The starting design is a 121-residue nanobody modelled against Cmr5, a CRISPR type III-B/RAMP module-associated protein from Desulfobacterales. Every structure here is computed rather than measured, so read each effect on binding as a prediction.

Target sequence: MLKNQKYSDAVFFSINGLANEDKMTAKRYKSLCKRSGGIFRTVGLVQFVTFIEAKGKKEKHYAWLSEHLRTEMDKVGALKSKGTEDYLANIRRLNLPEYMQASRNMLTLLQWHKRIGEILIEGTADDTEGE

Starting nanobody: QVQLVESGGGLVQAGGSLRLSCAASGFTISTIFMYWYRQAPGKEREWVAAIGSLDGSTRYADSVKGRFTISRDNAKNTVYLQMNSLKPEDTAVYYCNVPKVGPDGSIKLYWGQGTQVTVSA

Folding the sequences together gives this model.
């Protein structure tokens, strides 16, 4: 099982069917997926997860991305367990090499989110949503 | 080279059941996600169900949840959709779909030709 196939499969599973559930939210999710890698590279792993979770309390497409990334990181074994099921707490307990690896793994998932969102979700979201 | 062939469609009375099959060739389904979609006349194709390669997780569209079950048989290289408690609104052509990442990193979506399901009142 190749790492690329494992990661892309997890993302396909998350994104497939979103447009059926809520077409407008899916378009906003697609737009978020296009921007998320850039945000991640700017702020890093802890701040990115904190930001997405905080936005997810008010915005459904951020809540989708937060849940998808948490689940995908678990399914692909991308985050070393540090004795807690609290996702953000676990990330904060990582040592430097573990943190750097988790960061690379998250970026890989975000890159697949962008590509797969472009394929599976038709149309564009409201362009005025905070880029 | 990659081929998906759906079968098992037909005419059935409301409340009845059908089992659809999607036989794959040119790849092995044991480590691959597979999806069912359907398209009714005059409507957009819509997702129905998914089965994941990593942990066998399943997801279903709300309109079929509790009535349809997706499964696979790796020995036969086949994915199934068990459809119970069928309703006239389930009438559609049903397609299986496999997304695949090629060696160059490109993404390709493979579709079968579809199998017709007709549910009479």
């Amino acid at each position: 099982m190749l790492k690329n196939q494992k990661y892309s499969d997890a993302v396909f599973f998350s994104i497939n069917g979103l447009a059926n559930e809520d077409k407008m939210t899916a378009k906003r999710y697609k737009s978020l997926c296009k921007r998320s890698g850039g945000i991640f590279r700017t702020v890093g792993l802890v701040q990115f997860v904190t930001f997405i979770e905080a936005k997810g309390k008010k915005e459904k497409h951020y809540a989708w991305l937060s849940e998808h990334l948490r689940t995908e990181m678990d399914k692909v074994g991308a985050l070393k367990s540090k004795g807690t099921e609290d996702y953000l707490a676990n990330i904060r307990r990582l040592n430097l090499p573990e943190y750097m690896q988790a960061s690379r793994n998250m970026l890989t998932l975000l890159q697949w989110h962008k590509r797969i969102g472009e394929i599976l979700i038709e149309g564009t979201a409201d362009d005025t949503e905070g880029e | 080279q990659v081929q998906l062939v759906e079968s098992g469609g037909g005419l059935v009375q409301a409340g009845g059941s059908l089992r659809l099959s999607c036989a794959a060739s040119g790849f092995t389904i044991s480590t691959i996600f597979m999806y069912w979609y359907r398209q009714a006349p005059g409507k957009e194709r819509e997702w129905v169900a998914a089965i994941g390669s990593l942990d066998g997780s399943t997801r279903y569209a709300d309109s079929v949840k509790g009535r349809f079950t997706i499964s696979r048989d790796n020995a036969k290289n086949t994915v199934y959709l068990q459809m119970n408690s069928l309703k006239p609104e389930d009438t559609a052509v049903y397609y299986c779909n496999v997304p695949k990442v090629g060696p160059d990193g490109s993404i390709k979506l493979y579709w079968g030709q579809g199998t017709q399901v007709t549910v009479s009142a």

Numbering is sequential along each chain, with no antibody scheme applied.

The nanobody sits mainly against a target helix carrying D9, F12 and F13. F33 and Y35 in CDR1 lie against this stretch, while A50, S57 and R59 in CDR2 gather around F13. Framework residues Y37 and W47 hydrogen-bond to the target's N16. CDR3 covers F12 and reaches a second helix bearing W112, R115 and I119.

Each candidate adds one or two swaps to the baseline, the best design so far, and is compared with it.

## Candidate 1: S106Y

The S106Y variant is predicted to bind the target far worse. S106 in CDR3 only grazes the target's R115, and with tyrosine there the model finds no reliable pose. The large ring may not fit this part of the loop, though no contacts are available to confirm that.

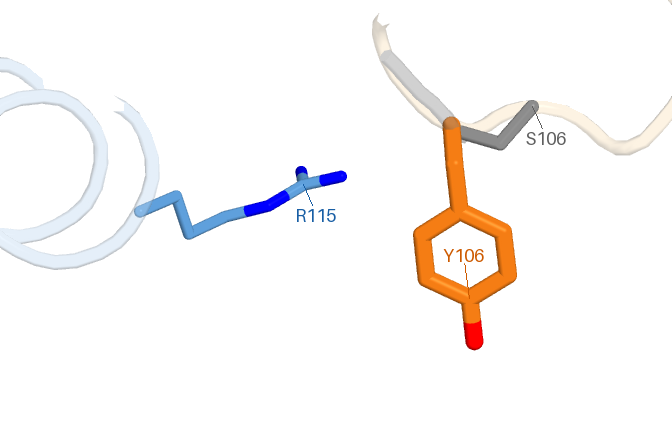
S106Y laid onto the earlier design's pose near target R115, with the old side chain gray, the new one orange and target residues blue. In every panel, a dashed line is a polar contact in that particular model; the discussion ignores those that don't recur across predictions.

## Candidate 2: G52Q and I107D

Together, G52Q and I107D are predicted to be very detrimental to binding. G52 in CDR2 just brushes the target's F13, whereas I107 in CDR3 nestles among target F12, W112, R115 and I119. The variant has no dependable pose. Burying a carboxylate in that largely hydrophobic patch is a plausible cause, but the added bulk of glutamine could also contribute.

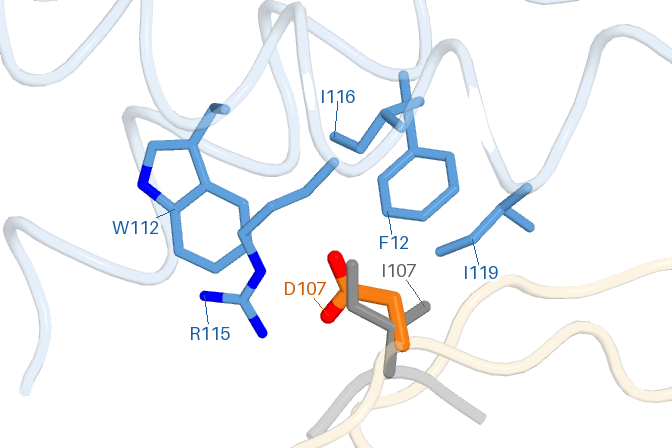
I107D with target F12, W112, R115, I116 and I119.

## Candidate 3: Y35N and I107P

The modelled complex with Y35N and I107P is about as tight as the baseline. In CDR1, Y35 lies against target F12 and N16 and hydrogen-bonds to the F12 backbone. Asparagine bonds to N16 instead, while the binder's W47 loses its own bond to that residue.

Proline at 107 keeps target F12 and I119 but lets go of W112 and R115. Staying nonpolar may be enough to soften the loss. The baseline stands.

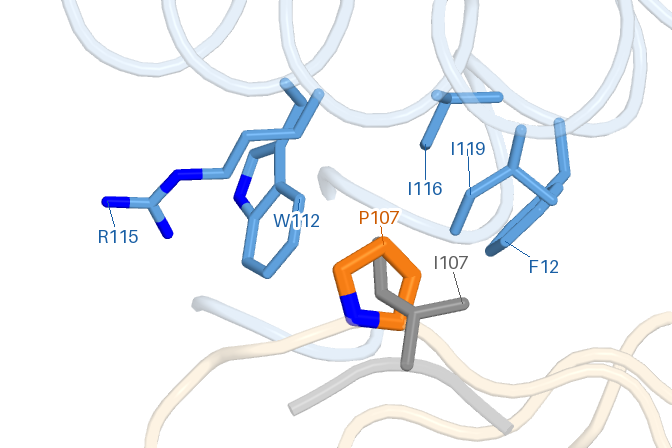
I107P with target F12, W112, R115, I116 and I119.

## Candidate 4: I32M and S57P

Given I32M and S57P, predicted binding drops sharply. I32 in CDR1 skims the target's Q5 and D9, and S57 in CDR2 rests on its F13. The variant cannot be placed with confidence. Proline restricts the backbone and removes its hydrogen-bond donor, which might distort CDR2, but the pair leaves the cause open.

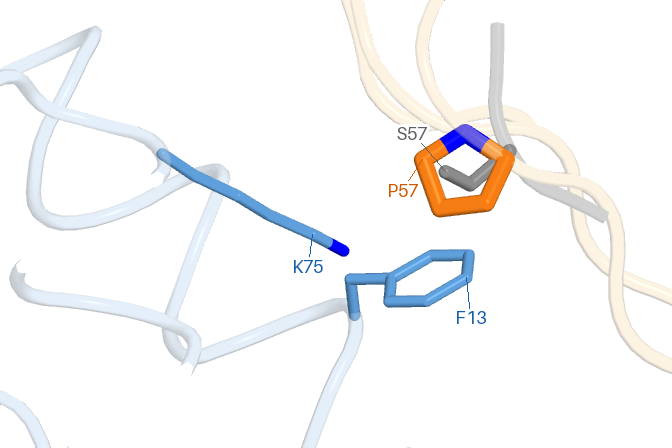
S57P laid onto the earlier design's pose, near target F13 and K75.

## Candidate 5: S57N

The S57N variant is expected to bind worse. The baseline's serine lies against the target's F13, and with asparagine no convincing pose emerges. This single swap shows that position 57 is sensitive in this baseline, although the contacts do not explain why.

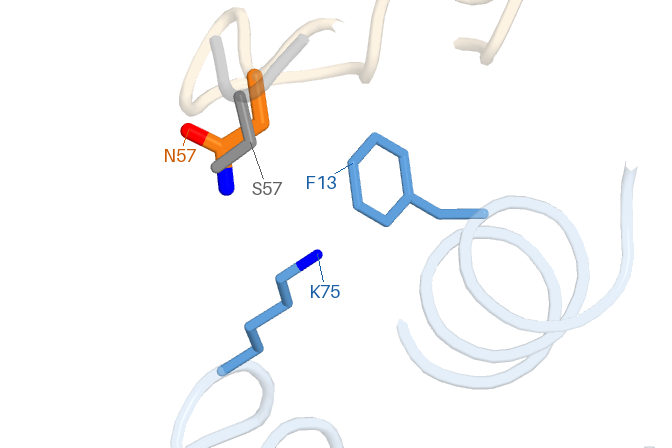
S57N with target F13 and K75.

## Candidate 6: Y35K and D55E

Applied to this binder, Y35K and D55E are predicted to be highly detrimental. Y35 covers target F12 and N16, while D55 in CDR2 only just reaches target K75. The model yields no trustworthy pose. Lysine replaces an aromatic ring with a charge in a sheltered spot, making it a likelier culprit than the slightly longer acid, though neither is tested alone.

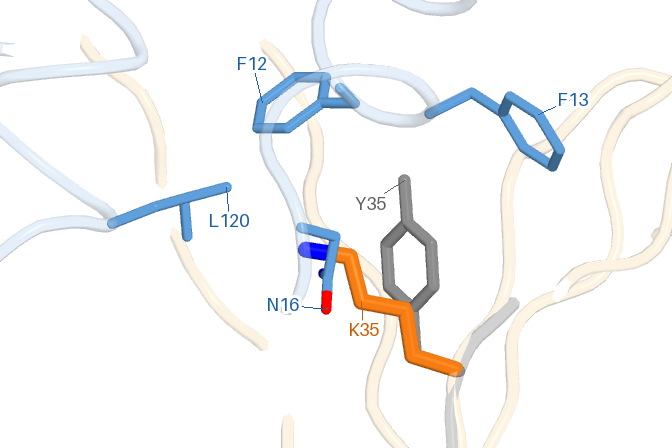
Y35K laid onto the earlier design's pose, near target F12, F13, N16 and L120.

## Candidate 7: P99Y and G105E

With P99Y and G105E, the complex is predicted to be far tighter than the baseline. Both swaps are in CDR3. Tyrosine keeps proline's contact with target F12 and adds a backbone hydrogen bond to Q5. Glutamate retains glycine's backbone bond to target R115, forms a salt bridge with it, and lies against W112.

Elsewhere, the binder's I32 settles on Q5, F33 gains a backbone bond to D9, and S57 leaves F13 to bond with K75. Its W47 loses hydrogen bonds to N16 and N20. An aromatic partner for F12 and an acid beside R115 both make chemical sense, but the credit belongs to the pair. This becomes the baseline.

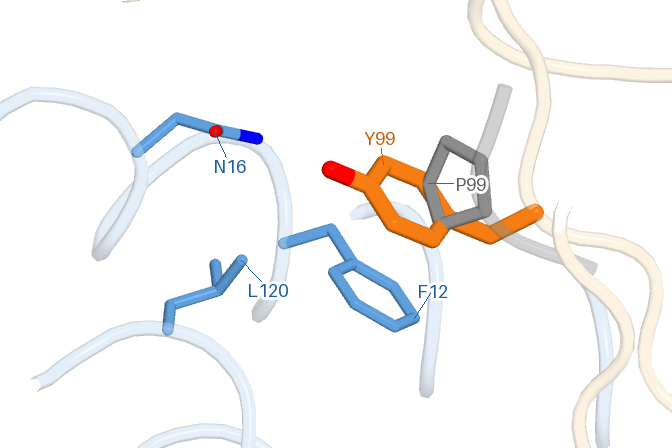
P99Y with target F12, N16 and L120.

## Candidate 8: I51F and R59Y

Predicted binding falls steeply with I51F and R59Y, both in CDR2. I51 is in faint contact with target F13, and phenylalanine finds no lasting partner. R59 rests on F13 and hydrogen-bonds to the target backbone at F13 and N16, but tyrosine keeps only the packing.

The binder's W47 also slips off N16 and G17. New contacts, including a salt bridge from binder E44 to target K23, apparently fail to compensate. Losing arginine's bonds is a reasonable explanation, though I51F may share the blame.

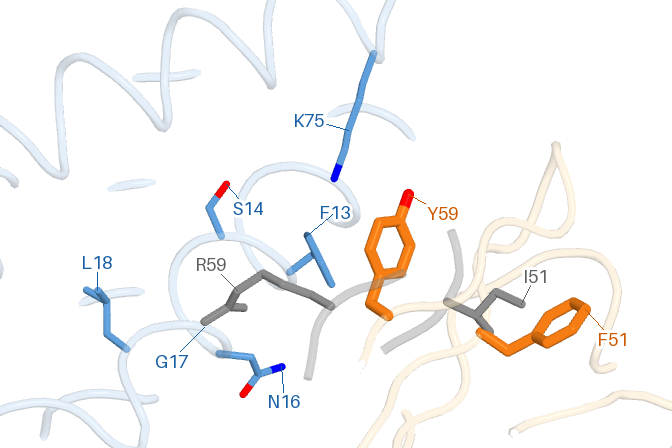
R59Y and I51F with target F13, S14, N16, G17, L18 and K75.

## Candidate 9: F33S and L54I

The variant with F33S and L54I is predicted to bind better. In CDR1, serine gives up phenylalanine's packing against target D9 and F13, keeps the backbone bond to D9, and adds a side-chain bond to it. In CDR2, isoleucine holds leucine's contacts with target K6 and K75 but not V76.

The binder's S53 also bonds to D9 and its Y35 settles on F13, while I32 and Y99 lose contacts with Q5. A hydroxyl may suit the acidic D9 better than a ring does, though the swaps are not separated. Both carry forward.

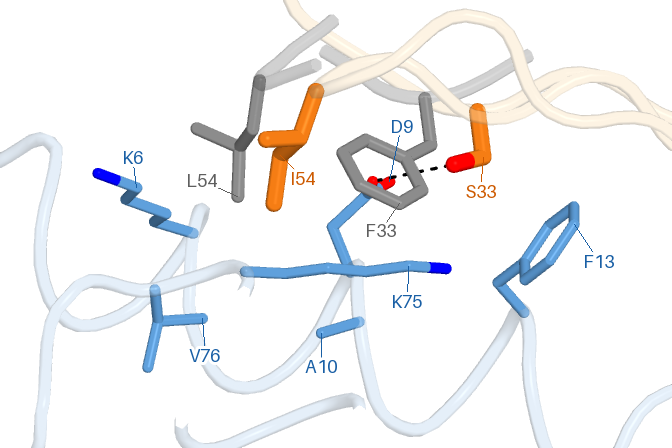
L54I and F33S with target K6, D9, A10, F13, K75 and V76.

## Candidate 10: I32W

On this baseline, I32W is predicted to be beneficial. Isoleucine hardly reaches target Q5 and D9, whereas tryptophan lies against Q5. The binder's P103 also picks up target L2. As the only swap, I32W earns the credit, probably because its broad ring covers surface that isoleucine leaves open. It joins the baseline.

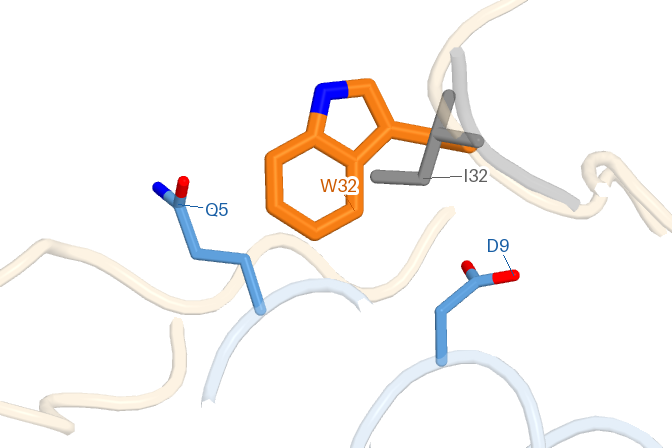
I32W with target Q5 and D9.

## Candidate 11: G52N and S57D

The complex carrying G52N and S57D is computed to be about as tight as the baseline. The old CDR2 residues only graze the target. Asparagine now meets target F13 and K75, while aspartate meets F13 and forms a salt bridge with K75, as does the binder's D55.

Meanwhile, binder S33 loses a contact with F13, and E105 loses one with N4. These losses, or the cost of shedding water from charged groups, may offset the gains. Neither swap is kept.

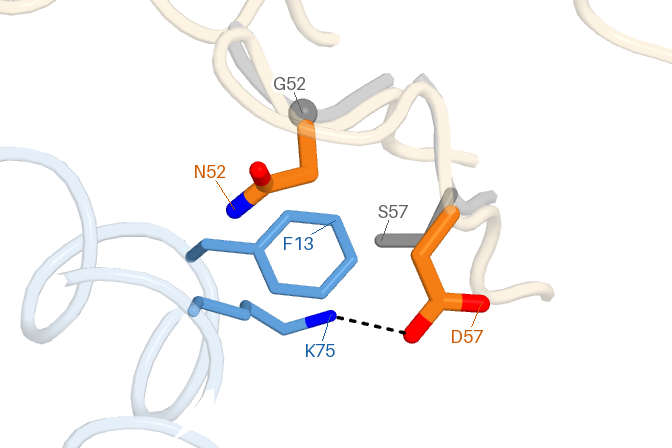
S57D and G52N with target F13 and K75.

## Candidate 12: G52N and V101T

Given G52N and V101T, predicted binding stays about level. Asparagine again leans on target F13. In CDR3, V101 makes a backbone bond to target Q5 and sits against S8 and W112. Threonine, similar in shape, keeps all this and adds packing against Q5 and a hydrogen bond to S8. That bond may merely replace one to water, and the baseline stays.

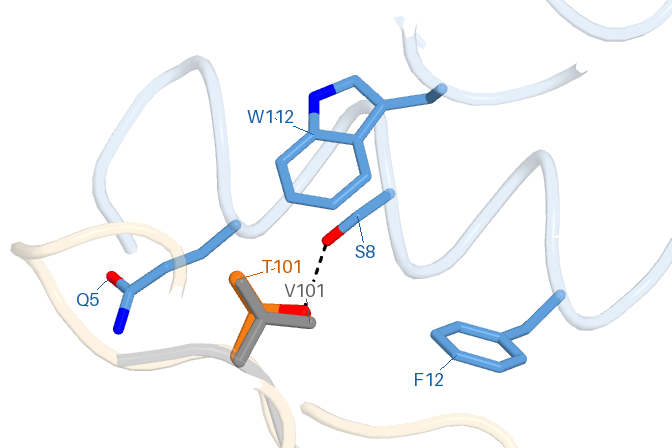
V101T with target Q5, S8, F12 and W112.

## Candidate 13: S57D and V101T

The S57D and V101T variant is expected to bind about the same. Threonine repeats its bond to target S8. Aspartate presses closer to target F13 than serine does, this time without a salt bridge to K75. That bridge therefore looks dispensable, since the outcome is similar with or without it.

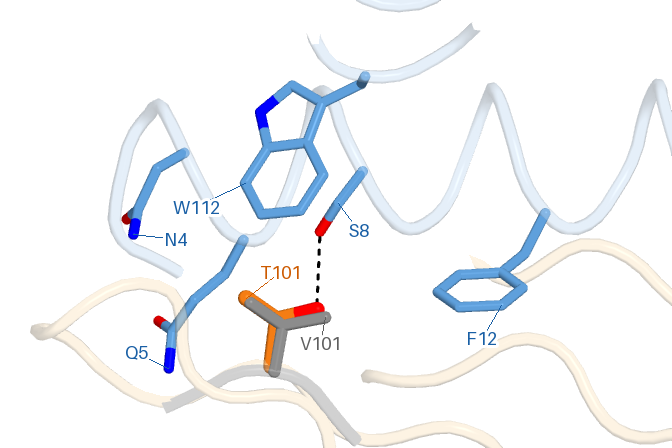
V101T with target N4, Q5, S8, F12 and W112.

## Candidate 14: A50Y and G102V

A50Y with G102V is predicted to be strongly detrimental. A50 in CDR2 sits against target F13, and tyrosine extends to N16 as well. G102 in CDR3 brushes target Q5, while valine makes no stable contact.

The whole pose shifts, with the binder's S33 and Y35 losing their hold on F13. Tyrosine probably crowds a space sized for alanine, although valine could also disturb CDR3.

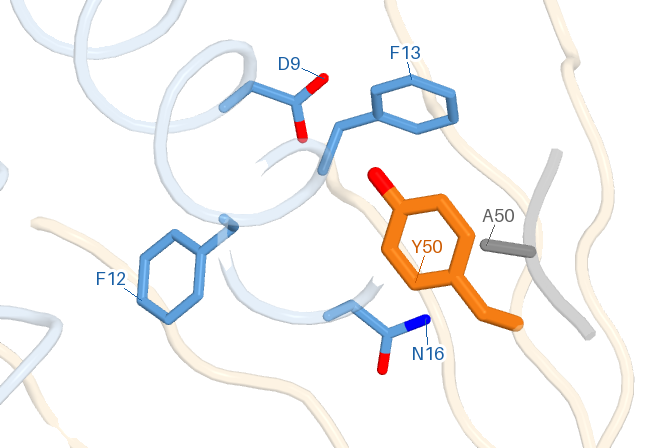
A50Y with target D9, F12, F13 and N16.

## Candidate 15: G52N and G102Y

With G52N and G102Y, the modelled complex is roughly as tight as the baseline. Asparagine rests on target F13, and tyrosine, like glycine, scarcely reaches Q5. Binder D55 gains a salt bridge to K75, while E105 loses N4. Position 102 can evidently hold a large side chain, which points further toward A50Y as the previous candidate's problem.

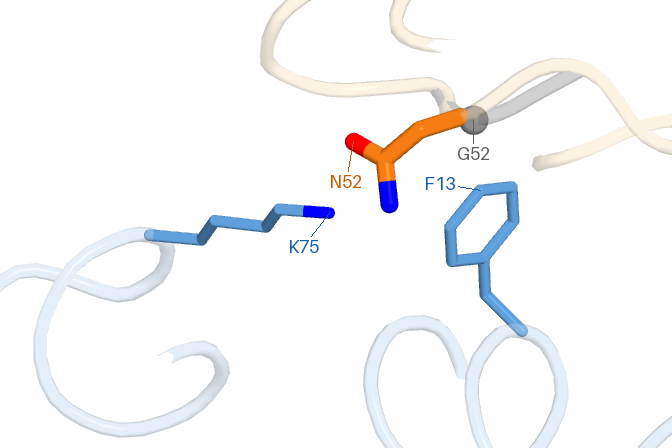
G52N with target F13 and K75.

## Candidate 16: T31D and G52N

Predicted binding holds about steady with T31D and G52N. T31 in CDR1 lightly touches target D9 in this baseline. Aspartate makes a backbone bond to target Q5, but the binder's V101 loses its own, so the change looks like an even trade. Asparagine's contact with target F13 again brings no clear gain.

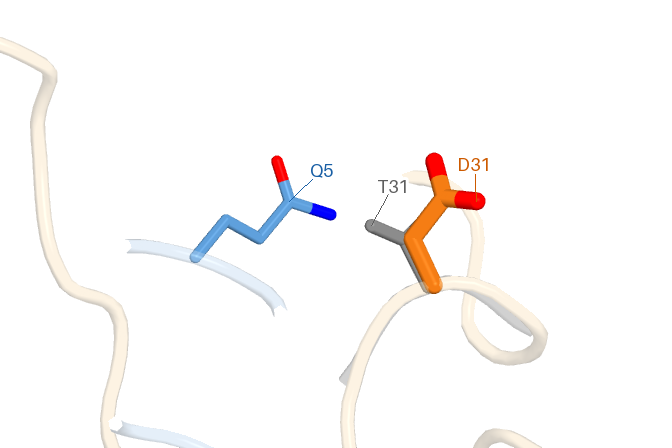
T31D with target Q5.

## Candidate 17: T31D and S57D

The variant with T31D and S57D is predicted to bind much like the baseline. The backbone bond to target Q5 again passes from binder V101 to D31. Aspartate at 57 turns serine's glancing contacts into packing against target F13 and a salt bridge with K75, yet the pair offers no advantage.

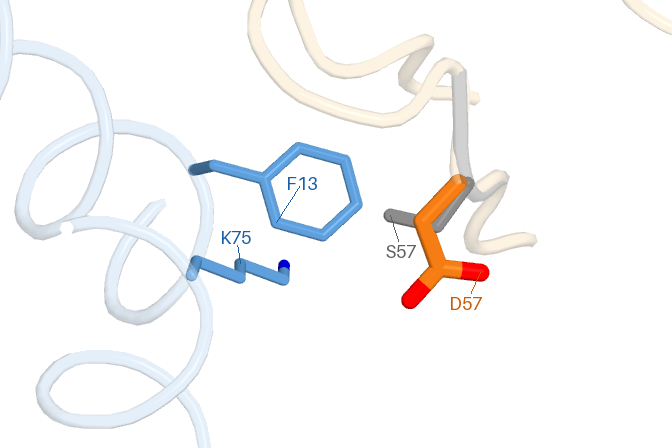
S57D with target F13 and K75.

## Candidate 18: T31D and S53A

Applied together, T31D and S53A are predicted to be about neutral. D31 makes the same trade at target Q5. In CDR2, alanine removes serine's hydrogen bond to target D9, and binder S33 loses contact with F13. The bond from S53 seems expendable, perhaps because S33 still engages D9. The baseline is unchanged.

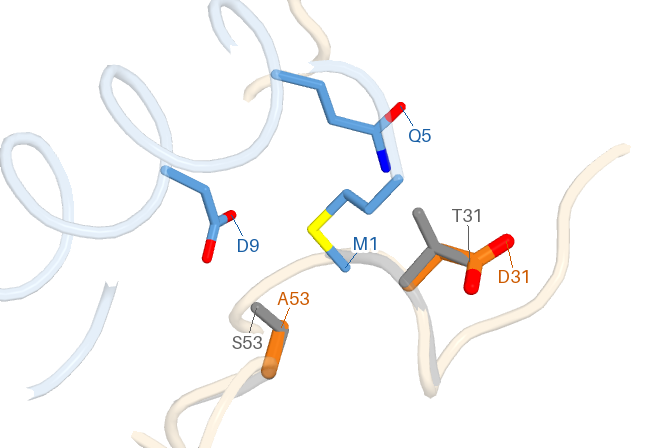
T31D and S53A with target M1, Q5 and D9.

## What this target wants

The best design is candidate 10, which carries I32W, F33S, L54I, P99Y and G105E. It has a confidently modelled interface and is predicted to bind far better than the start.

Final nanobody: QVQLVESGGGLVQAGGSLRLSCAASGFTISTWSMYWYRQAPGKEREWVAAIGSIDGSTRYADSVKGRFTISRDNAKNTVYLQMNSLKPEDTAVYYCNVYKVGPDESIKLYWGQGTQVTVSA

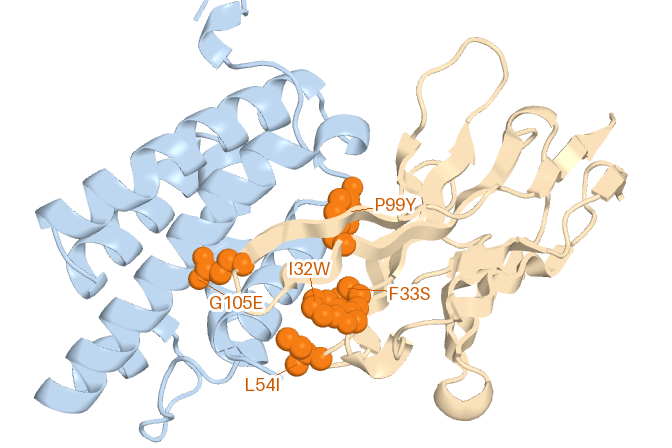
The final complex, with the target pale blue, the binder pale orange and side chains that differ from the start as orange spheres.

The predictions favor nonpolar cover for the target's F12 and W112. The binder's Y99 meets F12 and L120, V101 meets W112, and I107 spans both aromatics as well as I119. Glutamate at 105, introduced with Y99, lies against W112 and bonds to R115 through its backbone, though its salt bridge does not persist in the final model.

Along the first helix, the models favor a large ring at binder position 32 for target Q5 and, as a pair, serine at 33 for D9 with isoleucine at 54 for K6 and K75. Around target F13 and N16, they support keeping a small residue at 50, arginine at 59, an uncharged residue at 35, and the framework's Y37 and W47.

The predictions argue against tyrosine at binder position 106 and, on the starting design, asparagine at 57. With less certainty, because these swaps come in pairs, they disfavor aspartate at 107, lysine at 35, proline at 57 and tyrosine at 50 or 59. Extra polar contacts from positions 31, 52, 57 and 101 bring no clear predicted gain, so judge each new contact alongside what the rest of the interface gives up.